Designing an antibody Fv against ATG27

Our target is Autophagy-related protein 27 (ATG27) from Vanderwaltozyma polyspora: LKCANNRVLRKYHIDKHSAKKSVARDTPPSKTTEKWYVNPCEEHPADDIYDGCDKSDDICGIVMVDLPVFNKDPFVIKRIEATDMASFTATEESNALVLRYTGISWGQNMVAANIRYFCDKNSNEDEITSSIWANNDISIIIKGPSGCKK

Here is the starting Fv, numbered sequentially along each chain: VH: QVQLVQSGAEVKKPGSSVKVSCKASGYTFTDYWMNWVRQAPGQGLEWIGIIYPGDSDTRYNAKFQGRVTITVDKSTTTAYMELSSLRSEDTAVYFCARLESSGWYEAFDIWGQGTTVTVSS VL: DIQMTQSPSSLSASVGDRVTITCKASQSIRSYVAWYQQKPGKAPKFLIYAASSLQSGVPDRFSGSGSGTDFTLTISSLQPEDFATYFCQQYYSYPYTFGQGTKLEIK

A model of the two together, with the target as the first chain:
Amino acid sequence: LKCANNRVLRKYHIDKHSAKKSVARDTPPSKTTEKWYVNPCEEHPADDIYDGCDKSDDICGIVMVDLPVFNKDPFVIKRIEATDMASFTATEESNALVLRYTGISWGQNMVAANIRYFCDKNSNEDEITSSIWANNDISIIIKGPSGCKK
Amino acid sequence: QVQLVQSGAEVKKPGSSVKVSCKASGYTFTDYWMNWVRQAPGQGLEWIGIIYPGDSDTRYNAKFQGRVTITVDKSTTTAYMELSSLRSEDTAVYFCARLESSGWYEAFDIWGQGTTVTVSS
Amino acid sequence: DIQMTQSPSSLSASVGDRVTITCKASQSIRSYVAWYQQKPGKAPKFLIYAASSLQSGVPDRFSGSGSGTDFTLTISSLQPEDFATYFCQQYYSYPYTFGQGTKLEIK
């Protein structure tokens, strides 16, 4: 009963929303694109998720590098996937719903993800507003209805 | 310390009802699901139903639907299970159990001591 | 309803033995399995969640594995306090269901 009985998540509308975002950064001679998909509850998967992500993913992150000076096709340098098989906790911190995933494999390393949901009562959709790597952990900030208490 | 303390043993006749209580202490009663599980002599465990004391969201095993009522009293932090139309096969130890569910897992992490209900003519 | 079938129903073993208990679900339940230990006259004690994760305070001689339909509980070096009945339980969907139990006895 993935999200239904979780005593922290049931206080929130998180089971009705997913979020995705693509962010491109131009730092010559390269271009980097980060694609993120977050859907911790399986009841509202996005119809048009990024290639290389699965609808059953709780978190999917794809980092691609384009090196146009070398006339090469873009290639994936990082792929992060977390499912309900990852170690997971839900907590509340200073007006944020926080989901922490650990045990996420990236090559030979284990990484963690922190998803922070902030309430936006004026939006019908969750929006990823930040994706920041620190100490081999990914921190994602989402603003929207999922961060609002019922 | 977290504790679930149940009411005492009951001897009942067929066709009557029993109401077992479960007093919770040491934690925020309204933040955890409360379950009822029974065990007939020498048998396995059978789940009866669940309630969330915070909003009284309640689910029953279909085998007991129509005969069981699970309720809570938030002011006394006490859960109740009432089973009606008792039969001899309802003879069992009845447990309350708290559900831990803050991750992708669920587990009955705290149990009451059990209440023996004997149904005999 | 999801049926949980344990084997064996009973098992005789000696202190120091390695013991394996299996549990089979009637449909895929991913890793939504918990394991419990129960001694006579007592309530069950929670051991393992998510098929393989040990609860705090559970000795590391206990381990769990499996996903989908087939799950195992292993005790790597049996201790005197481990003689008990063990149950698996699925929490994938209502109603919650338990295996019928495996009684572990002194040989």
């Amino acid at each position: 009963l993935k999200c239904a009985n979780n005593r922290v998540l049931r206080k929130y509308h998180i089971d009705k929303h997913s979020a995705k975002k693509s962010v491109a950064r131009d730092t010559p001679p390269s271009k980097t694109t980060e694609k993120w998909y977050v859907n911790p509850c399986e009841e509202h998967p996005a119809d048009d998720i990024y290639d290389g992500c699965d609808k059953s993913d709780d978190i999917c992150g794809i980092v691609m590098v384009d090196l146009p000076v070398f006339n090469k096709d873009p290639f994936v340098i990082k792929r992060i996937e977390a499912t309900d098989m990852a170690s997971f906790t839900a907590t509340e911190e200073s007006n944020a719903l926080v989901l922490r995933y650990t045990g996420i494999s990236w090559g030979q390393n284990m990484v963690a993800a922190n998803i922070r949901y902030f309430c936006d009562k004026n939006s019908n959709e969750d929006e990823i507003t930040s994706s920041i790597w620190a100490n081999n952990d990914i921190s994602i900030i989402i603003k929207g209805p999922s961060g609002c208490k019922k | 310390q977290v504790q679930l303390v149940q009411s005492g043993a009951e001897v009942k006749k067929p066709g009557s009802s029993v109401k077992v209580s479960c007093k919770a202490s040491g934690y925020t009663f309204t933040d955890y699901w409360m379950n009822w599980v029974r065990q007939a002599p020498g048998q396995g465990l059978e789940w009866i139903g669940i309630i969330y004391p915070g909003d009284s969201d309640t689910r029953y095993n279909a085998k007991f639907q129509g005969r069981v009522t699970i309720t809570v009293d938030k002011s006394t932090t006490t859960a109740y299970m009432e089973l009606s139309s008792l039969r001899s096969e309802d003879t069992a130890v009845y447990f309350c159990a708290r559900l831990e569910s803050s991750g992708w897992y669920e587990a009955f992490d705290i149990w009451g001591q059990g209440t023996t209900v004997t149904v005999s003519s | 309803d999801i049926q949980m079938t344990q084997s064996p129903s009973s098992l005789s073993a000696s202190v120091g033995d390695r013991v394996t208990i299996t549990c089979k679900a009637s449909q895929s339940i991913r890793s939504y399995v918990a394991w419990y230990q129960q001694k006579p006259g007592k309530a069950p004690k929670f051991l393992i969640y998510a098929a393989s994760s040990l609860q705090s305070g559970v000795p590391d001689r206990f381990s769990g594995s499996g996903s989908g339909t087939d799950f195992t509980l292993t005790i790597s070096s049996l201790q005197p306090e481990d003689f008990a009945t063990y149950f698996c339980q699925q929490y994938y969907s209502y109603p919650y269901t338990f295996g019928q139990g495996t009684k572990l006895e002194i040989k």

Everything we say about binding, structures and outcomes alike, comes from computational prediction rather than measurement.

1. We begin with VH Y52->W, S101->F and Y105->T, and the mutant scores below the starting design. Originally, VH Y52 rests against target R10, VH S101 hydrogen-bonds with target N5, N6 and R7, and VH Y105 has no lasting contact. The mutant cannot be placed reliably on the target, so contacts cannot tell us which replacement hurts. The start remains the incumbent, our best design so far.

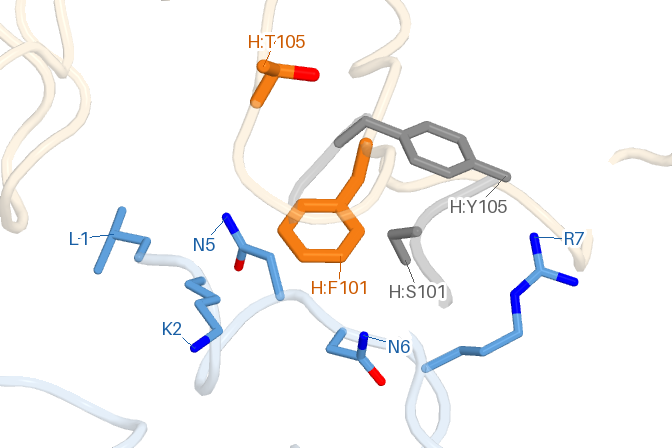
VH S101->F and Y105->T near target L1, K2 and N5 to R7, with old side chains gray, new ones orange and target residues blue. These views use one predicted model apiece and draw its polar contacts as dashes; the text follows the consensus of the predictions, so the two can differ.

2. Next comes VH S101->Y alone, which scores level with the incumbent. The tyrosine lies along target K2, N5 and N6, hydrogen-bonding to N6 and the K2 backbone. Meanwhile, target R7 loses its bonds to VH Y32, E100 and position 101, and finds the VH D31 backbone instead. Gains and losses appear to cancel, and we keep the serine.

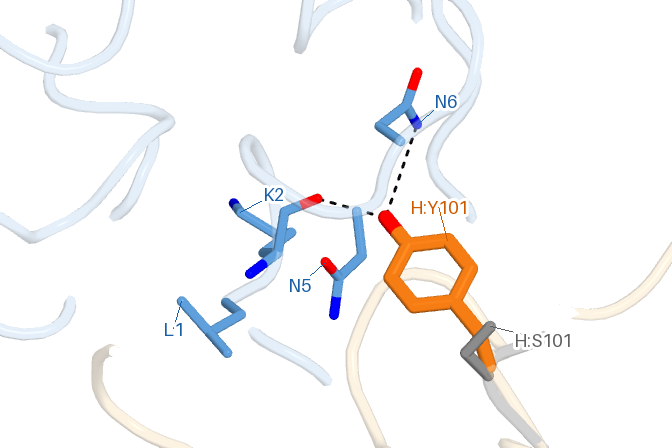
VH S101->Y beside target K2, N5 and N6, with the old binder laid onto the new pose.

3. Combining VH S101->F and S102->E with VL Y92->K leaves the modelled interaction about the same. The phenylalanine covers target N5 and N6, and the lysine adds a salt bridge to target E42. Against that, the serines' hydrogen bonds disappear, as does the salt bridge from VH E100 to target R7. This looks like another even trade, and nothing is carried forward.

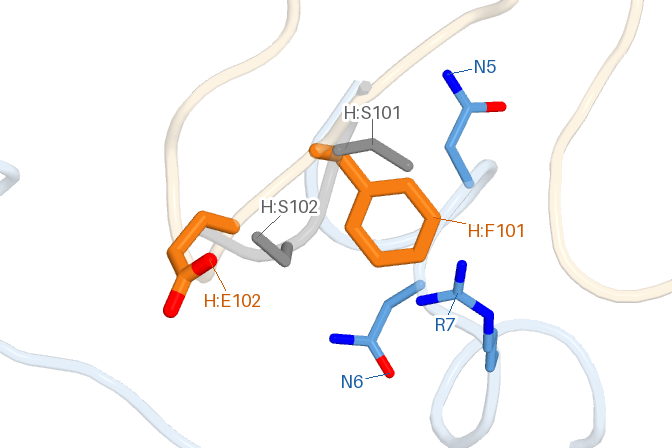
VH S101->F and S102->E beside target N5, N6 and R7, with the old binder superimposed on the new pose.

4. Now take VH I50->Q, Y52->W, S102->E and Y105->T. This mutant outperforms the incumbent in silico. VH Q50 gains a hydrogen bond to target N5, and VH W52 reaches target R7 as well as R10, plausibly because a broad indole suits flat, cationic arginine groups. VH E102 only grazes target N6, while VH T105 has no steady partner. We cannot divide the credit, and all four replacements enter the new incumbent.

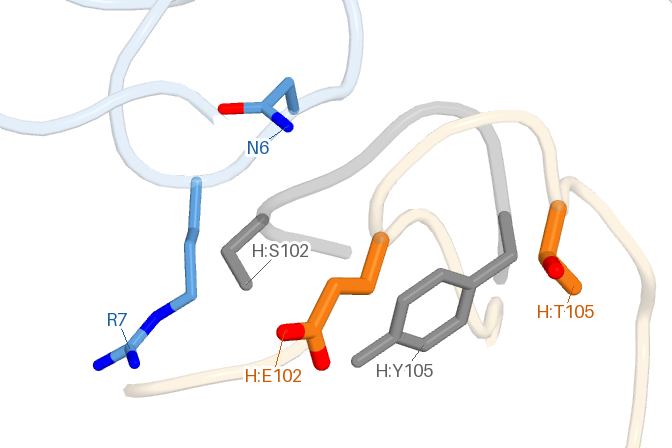
VH S102->E and Y105->T, shown with target N6 and R7.

5. With VH S101->M, G103->I and W104->A, the modelled interaction probably gets weaker. VH W104 nestles among target K2, T83, D84 and F88 and hydrogen-bonds to the A86 backbone, whereas alanine only brushes D84. The methionine meets target N5 and R7 and the isoleucine meets target F88, but they may not make up for the missing ring. The incumbent stays.

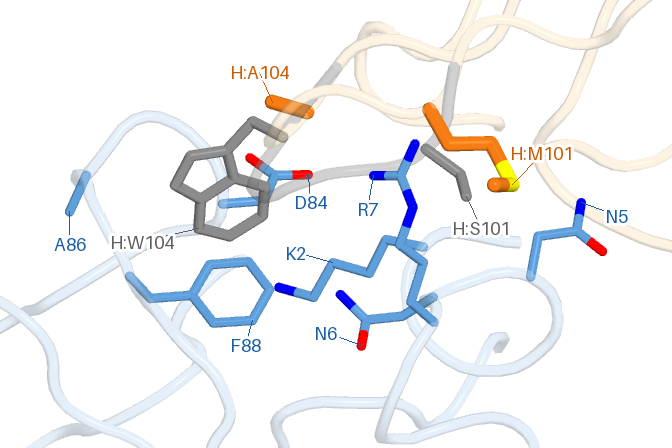
VH W104->A and S101->M among target K2, N5, R7, D84, A86 and F88.

6. The mutant carrying VH W33->F, VH W104->R and VL R30->H underperforms in silico. VH F33 still touches target N5 and R10 but lacks a donor for the N5 backbone. VL H30 gives up the salt bridge to target E42, contacting D84 and M85 instead. VH R104 does form a salt bridge to target D58, yet covers less of the tryptophan's patch, and burying a charge can be costly. Any of these could contribute, and we keep none.

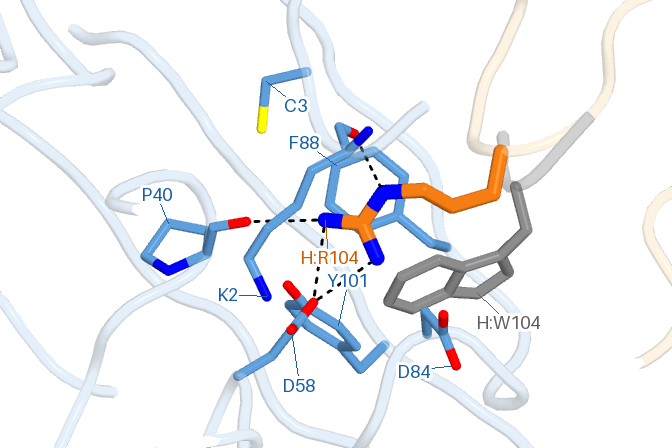
VH W104->R among target K2, P40, D58, D84 and F88.

7. We turn to VH Q50->I and S101->F with VL V33->L, A34->N and A50->K, and the mutant scores slightly above the incumbent. VH F101 spreads across target N5, N6 and R7. VL K50 reaches target D84, which alanine did not, and hydrogen-bonds to its backbone. These gains may just outweigh losses such as the bond from VH Q50 to target N5. VL L33 and N34 have no stable target contact. The whole set is carried forward.

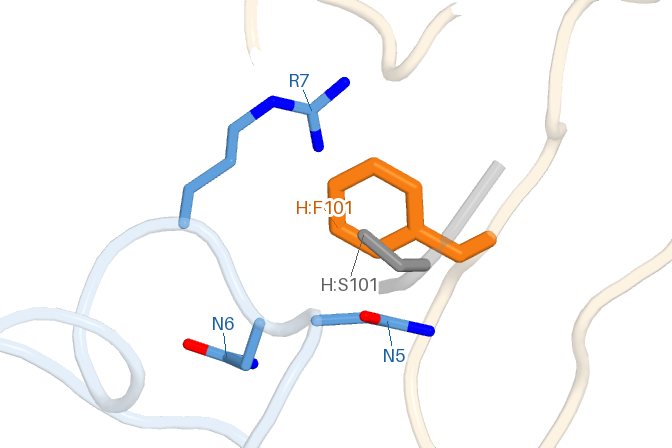
VH S101->F alongside target N5, N6 and R7.

8. What about exchanging aromatics, with VH W52->Y, F101->W and W104->F? The modelled interaction gets far weaker, and no dependable pose emerges. Phenylalanine cannot supply the hydrogen bond from VH W104 to the target A86 backbone, and the other replacements change ring sizes beside target R7. Those are possible causes, but we have no new contacts to check them against. We retain the incumbent.

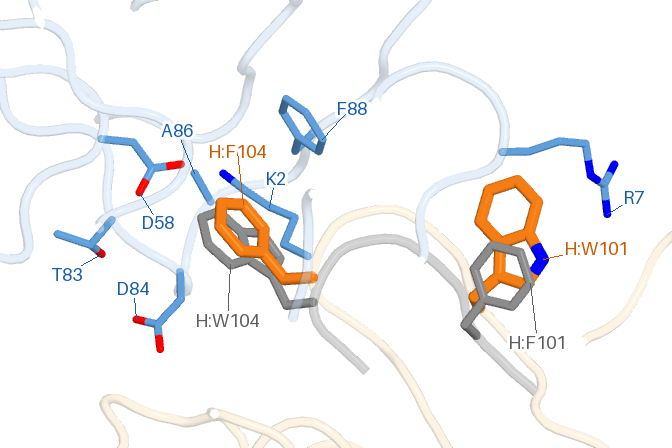
VH W104->F and F101->W with target K2, R7, D58, D84, A86 and F88.

9. Here we try VL R30->K and S31->R, a pair that probably underperforms in silico. VL R30 forms salt bridges with both target E42 and D84, while lysine, with its smaller charged group, holds only E42. VL Y32 also loses its hydrogen bond to target D84. The new VL R31 leans on target D84 and M85, apparently without compensating, so the incumbent stands.

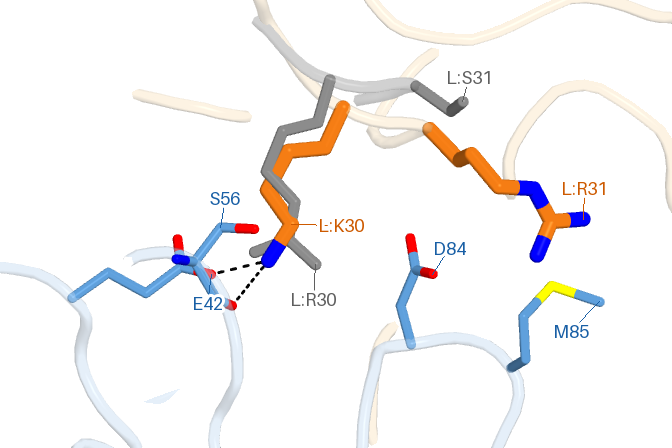
VL R30->K and S31->R near target E42, S56, D84 and M85.

10. This mutant combines VH I50->Q, A107->Y and I110->Y with VL S53->T and Q55->E, and it scores above the incumbent. The contacts explain little. VH Q50 only skims target N5, as isoleucine did, and the other replaced residues have no persistent target contact. VH L99 now settles against target N5, so an indirect effect on loop shape is possible. All five replacements join the incumbent.

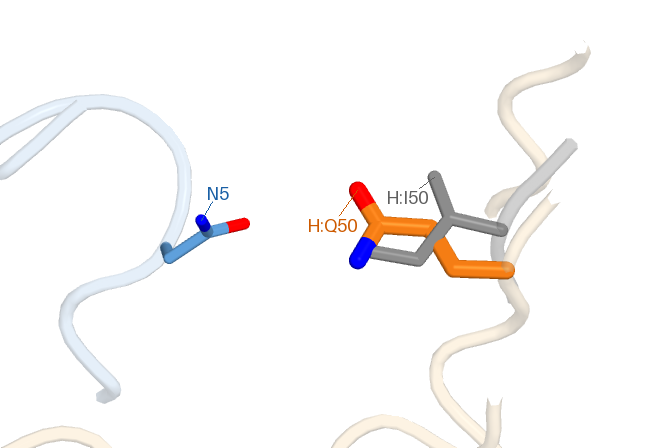
VH I50->Q next to target N5.

11. With VH F101->V and the reversions VL T53->S and E55->Q, the mutant scores on a par with the incumbent. Valine keeps the contact with target N5 but lets go of K2 and N6. Elsewhere, VL K50 meets target M85, and VL Y92 regains a backbone hydrogen bond to target L1. Neither reverted residue engages the target. The ring seems dispensable here, but the incumbent is unchanged.

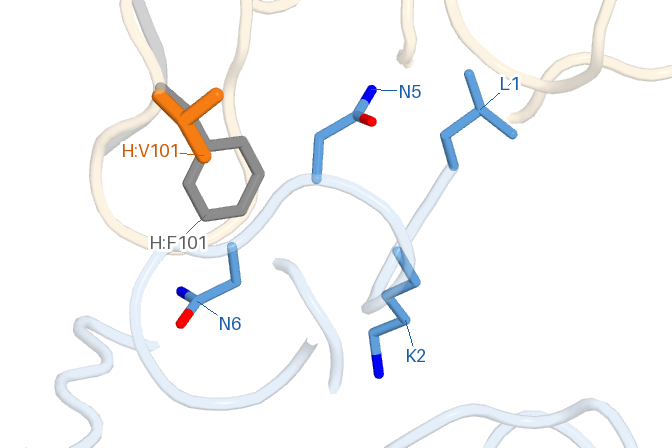
VH F101->V beside target L1, K2, N5 and N6.

12. Pair VH F101->I with the same VL T53->S and E55->Q, and the modelled interaction again holds steady. Isoleucine lies against target N5 and N6, missing only K2 among the ring's partners, while the VL positions still lack steady contacts. A branched aliphatic side chain appears adequate, though it gives us no reason to switch.

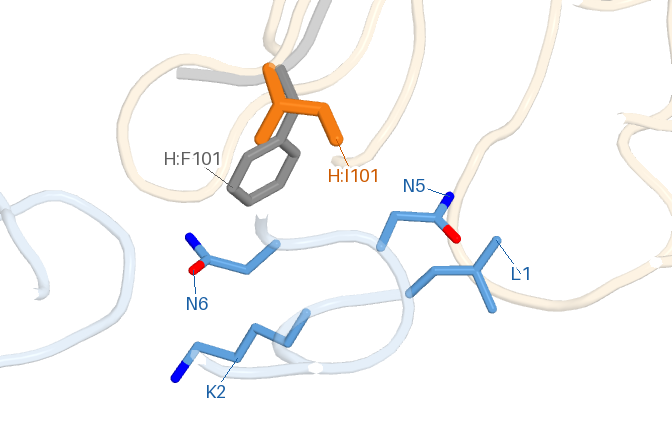
VH F101->I beside target L1, K2, N5 and N6.

13. The single replacement VH W52->D scores far below the incumbent. An acid might seem a natural partner for target R7 and R10, yet the mutant has no trustworthy pose. VH D55 and D57 already pair with target R10, so we may infer that another carboxylate crowds negative charge while removing the aromatic surface both arginines rest on. The tryptophan stays.

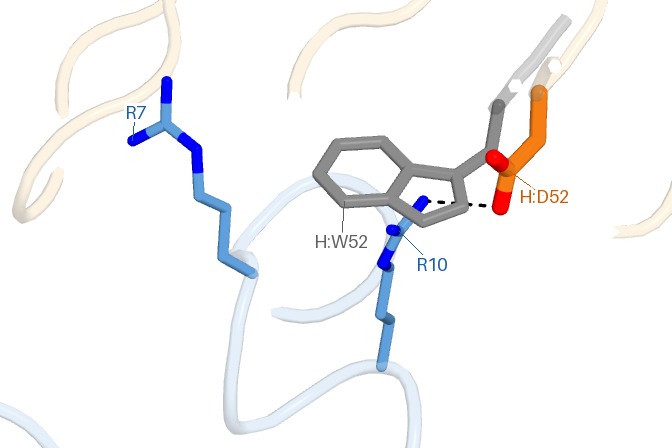
VH W52->D with target R7 and R10.

14. On its own, VH F101->V performs about like the incumbent in silico. Valine retains target N5, gives up K2 and N6, and hydrogen-bonds through its backbone to R7. VH Y32 also meets target R7, and VH R59 bonds to target N5. Such small adjustments may offset the lost ring, and we keep the phenylalanine.

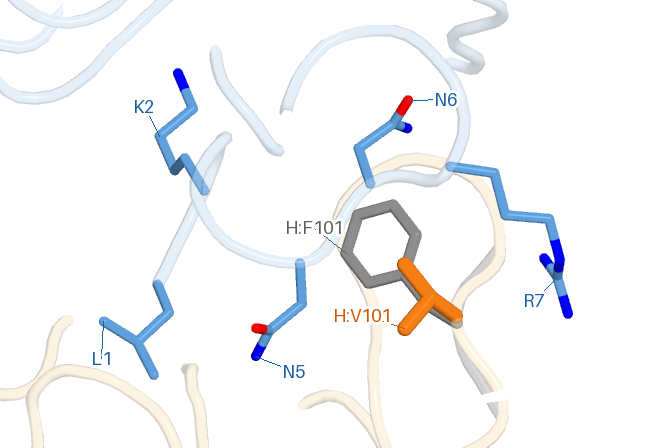
VH F101->V with target L1, K2, N5, N6 and R7.

The best design overall is mutant 10, which scores far above the start, with a moderately confident predicted interface. It carries VH I50->Q, Y52->W, S101->F, S102->E, Y105->T, A107->Y and I110->Y, together with VL V33->L, A34->N, A50->K, S53->T and Q55->E.

Its sequence is: VH: QVQLVQSGAEVKKPGSSVKVSCKASGYTFTDYWMNWVRQAPGQGLEWIGQIWPGDSDTRYNAKFQGRVTITVDKSTTTAYMELSSLRSEDTAVYFCARLEFEGWTEYFDYWGQGTTVTVSS VL: DIQMTQSPSSLSASVGDRVTITCKASQSIRSYLNWYQQKPGKAPKFLIYKASTLESGVPDRFSGSGSGTDFTLTISSLQPEDFATYFCQQYYSYPYTFGQGTKLEIK

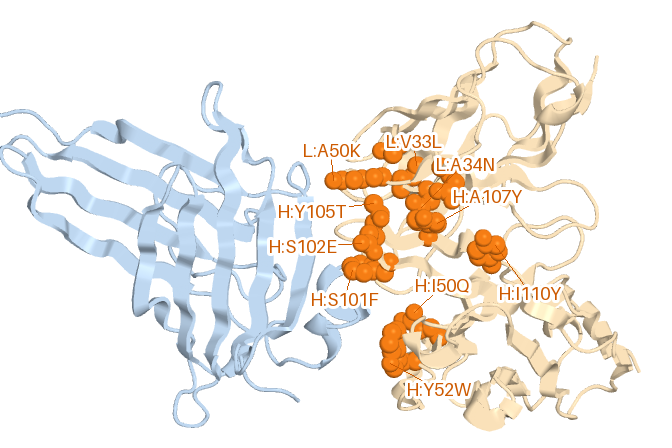
The whole final complex, with the target pale blue, the binder pale orange and side chains that differ from the start as orange spheres.

So what does this target want? Around target R7 and R10, the predictions favor an aromatic surface with acids beside it: VH W52, flanked by D55 and D57. Around target L1 and N5, they favor side chains that combine close contact with hydrogen bonds, namely VH W33 and E106 and VL Y94 and Y96, although the last three are never varied. VH position 101 is permissive, with phenylalanine, isoleucine and valine all covering target N5 and scoring alike.

In the patch lined by target K2, D58, T83, D84, F88 and Y101, the predictions favor tryptophan at VH 104, offering both bulk and a hydrogen-bond donor. Near the acidic target E42 and D84, they favor VL R30, supported at D84 by VL Y32 and K50. Residues without direct contact, such as VH Y107 and Y110, may help, but their separate effects are unknown.

The clearest thing to avoid is aspartate at VH 52. The predictions also lean against replacing VH W104 or VL R30, though those replacements are only ever tested alongside others.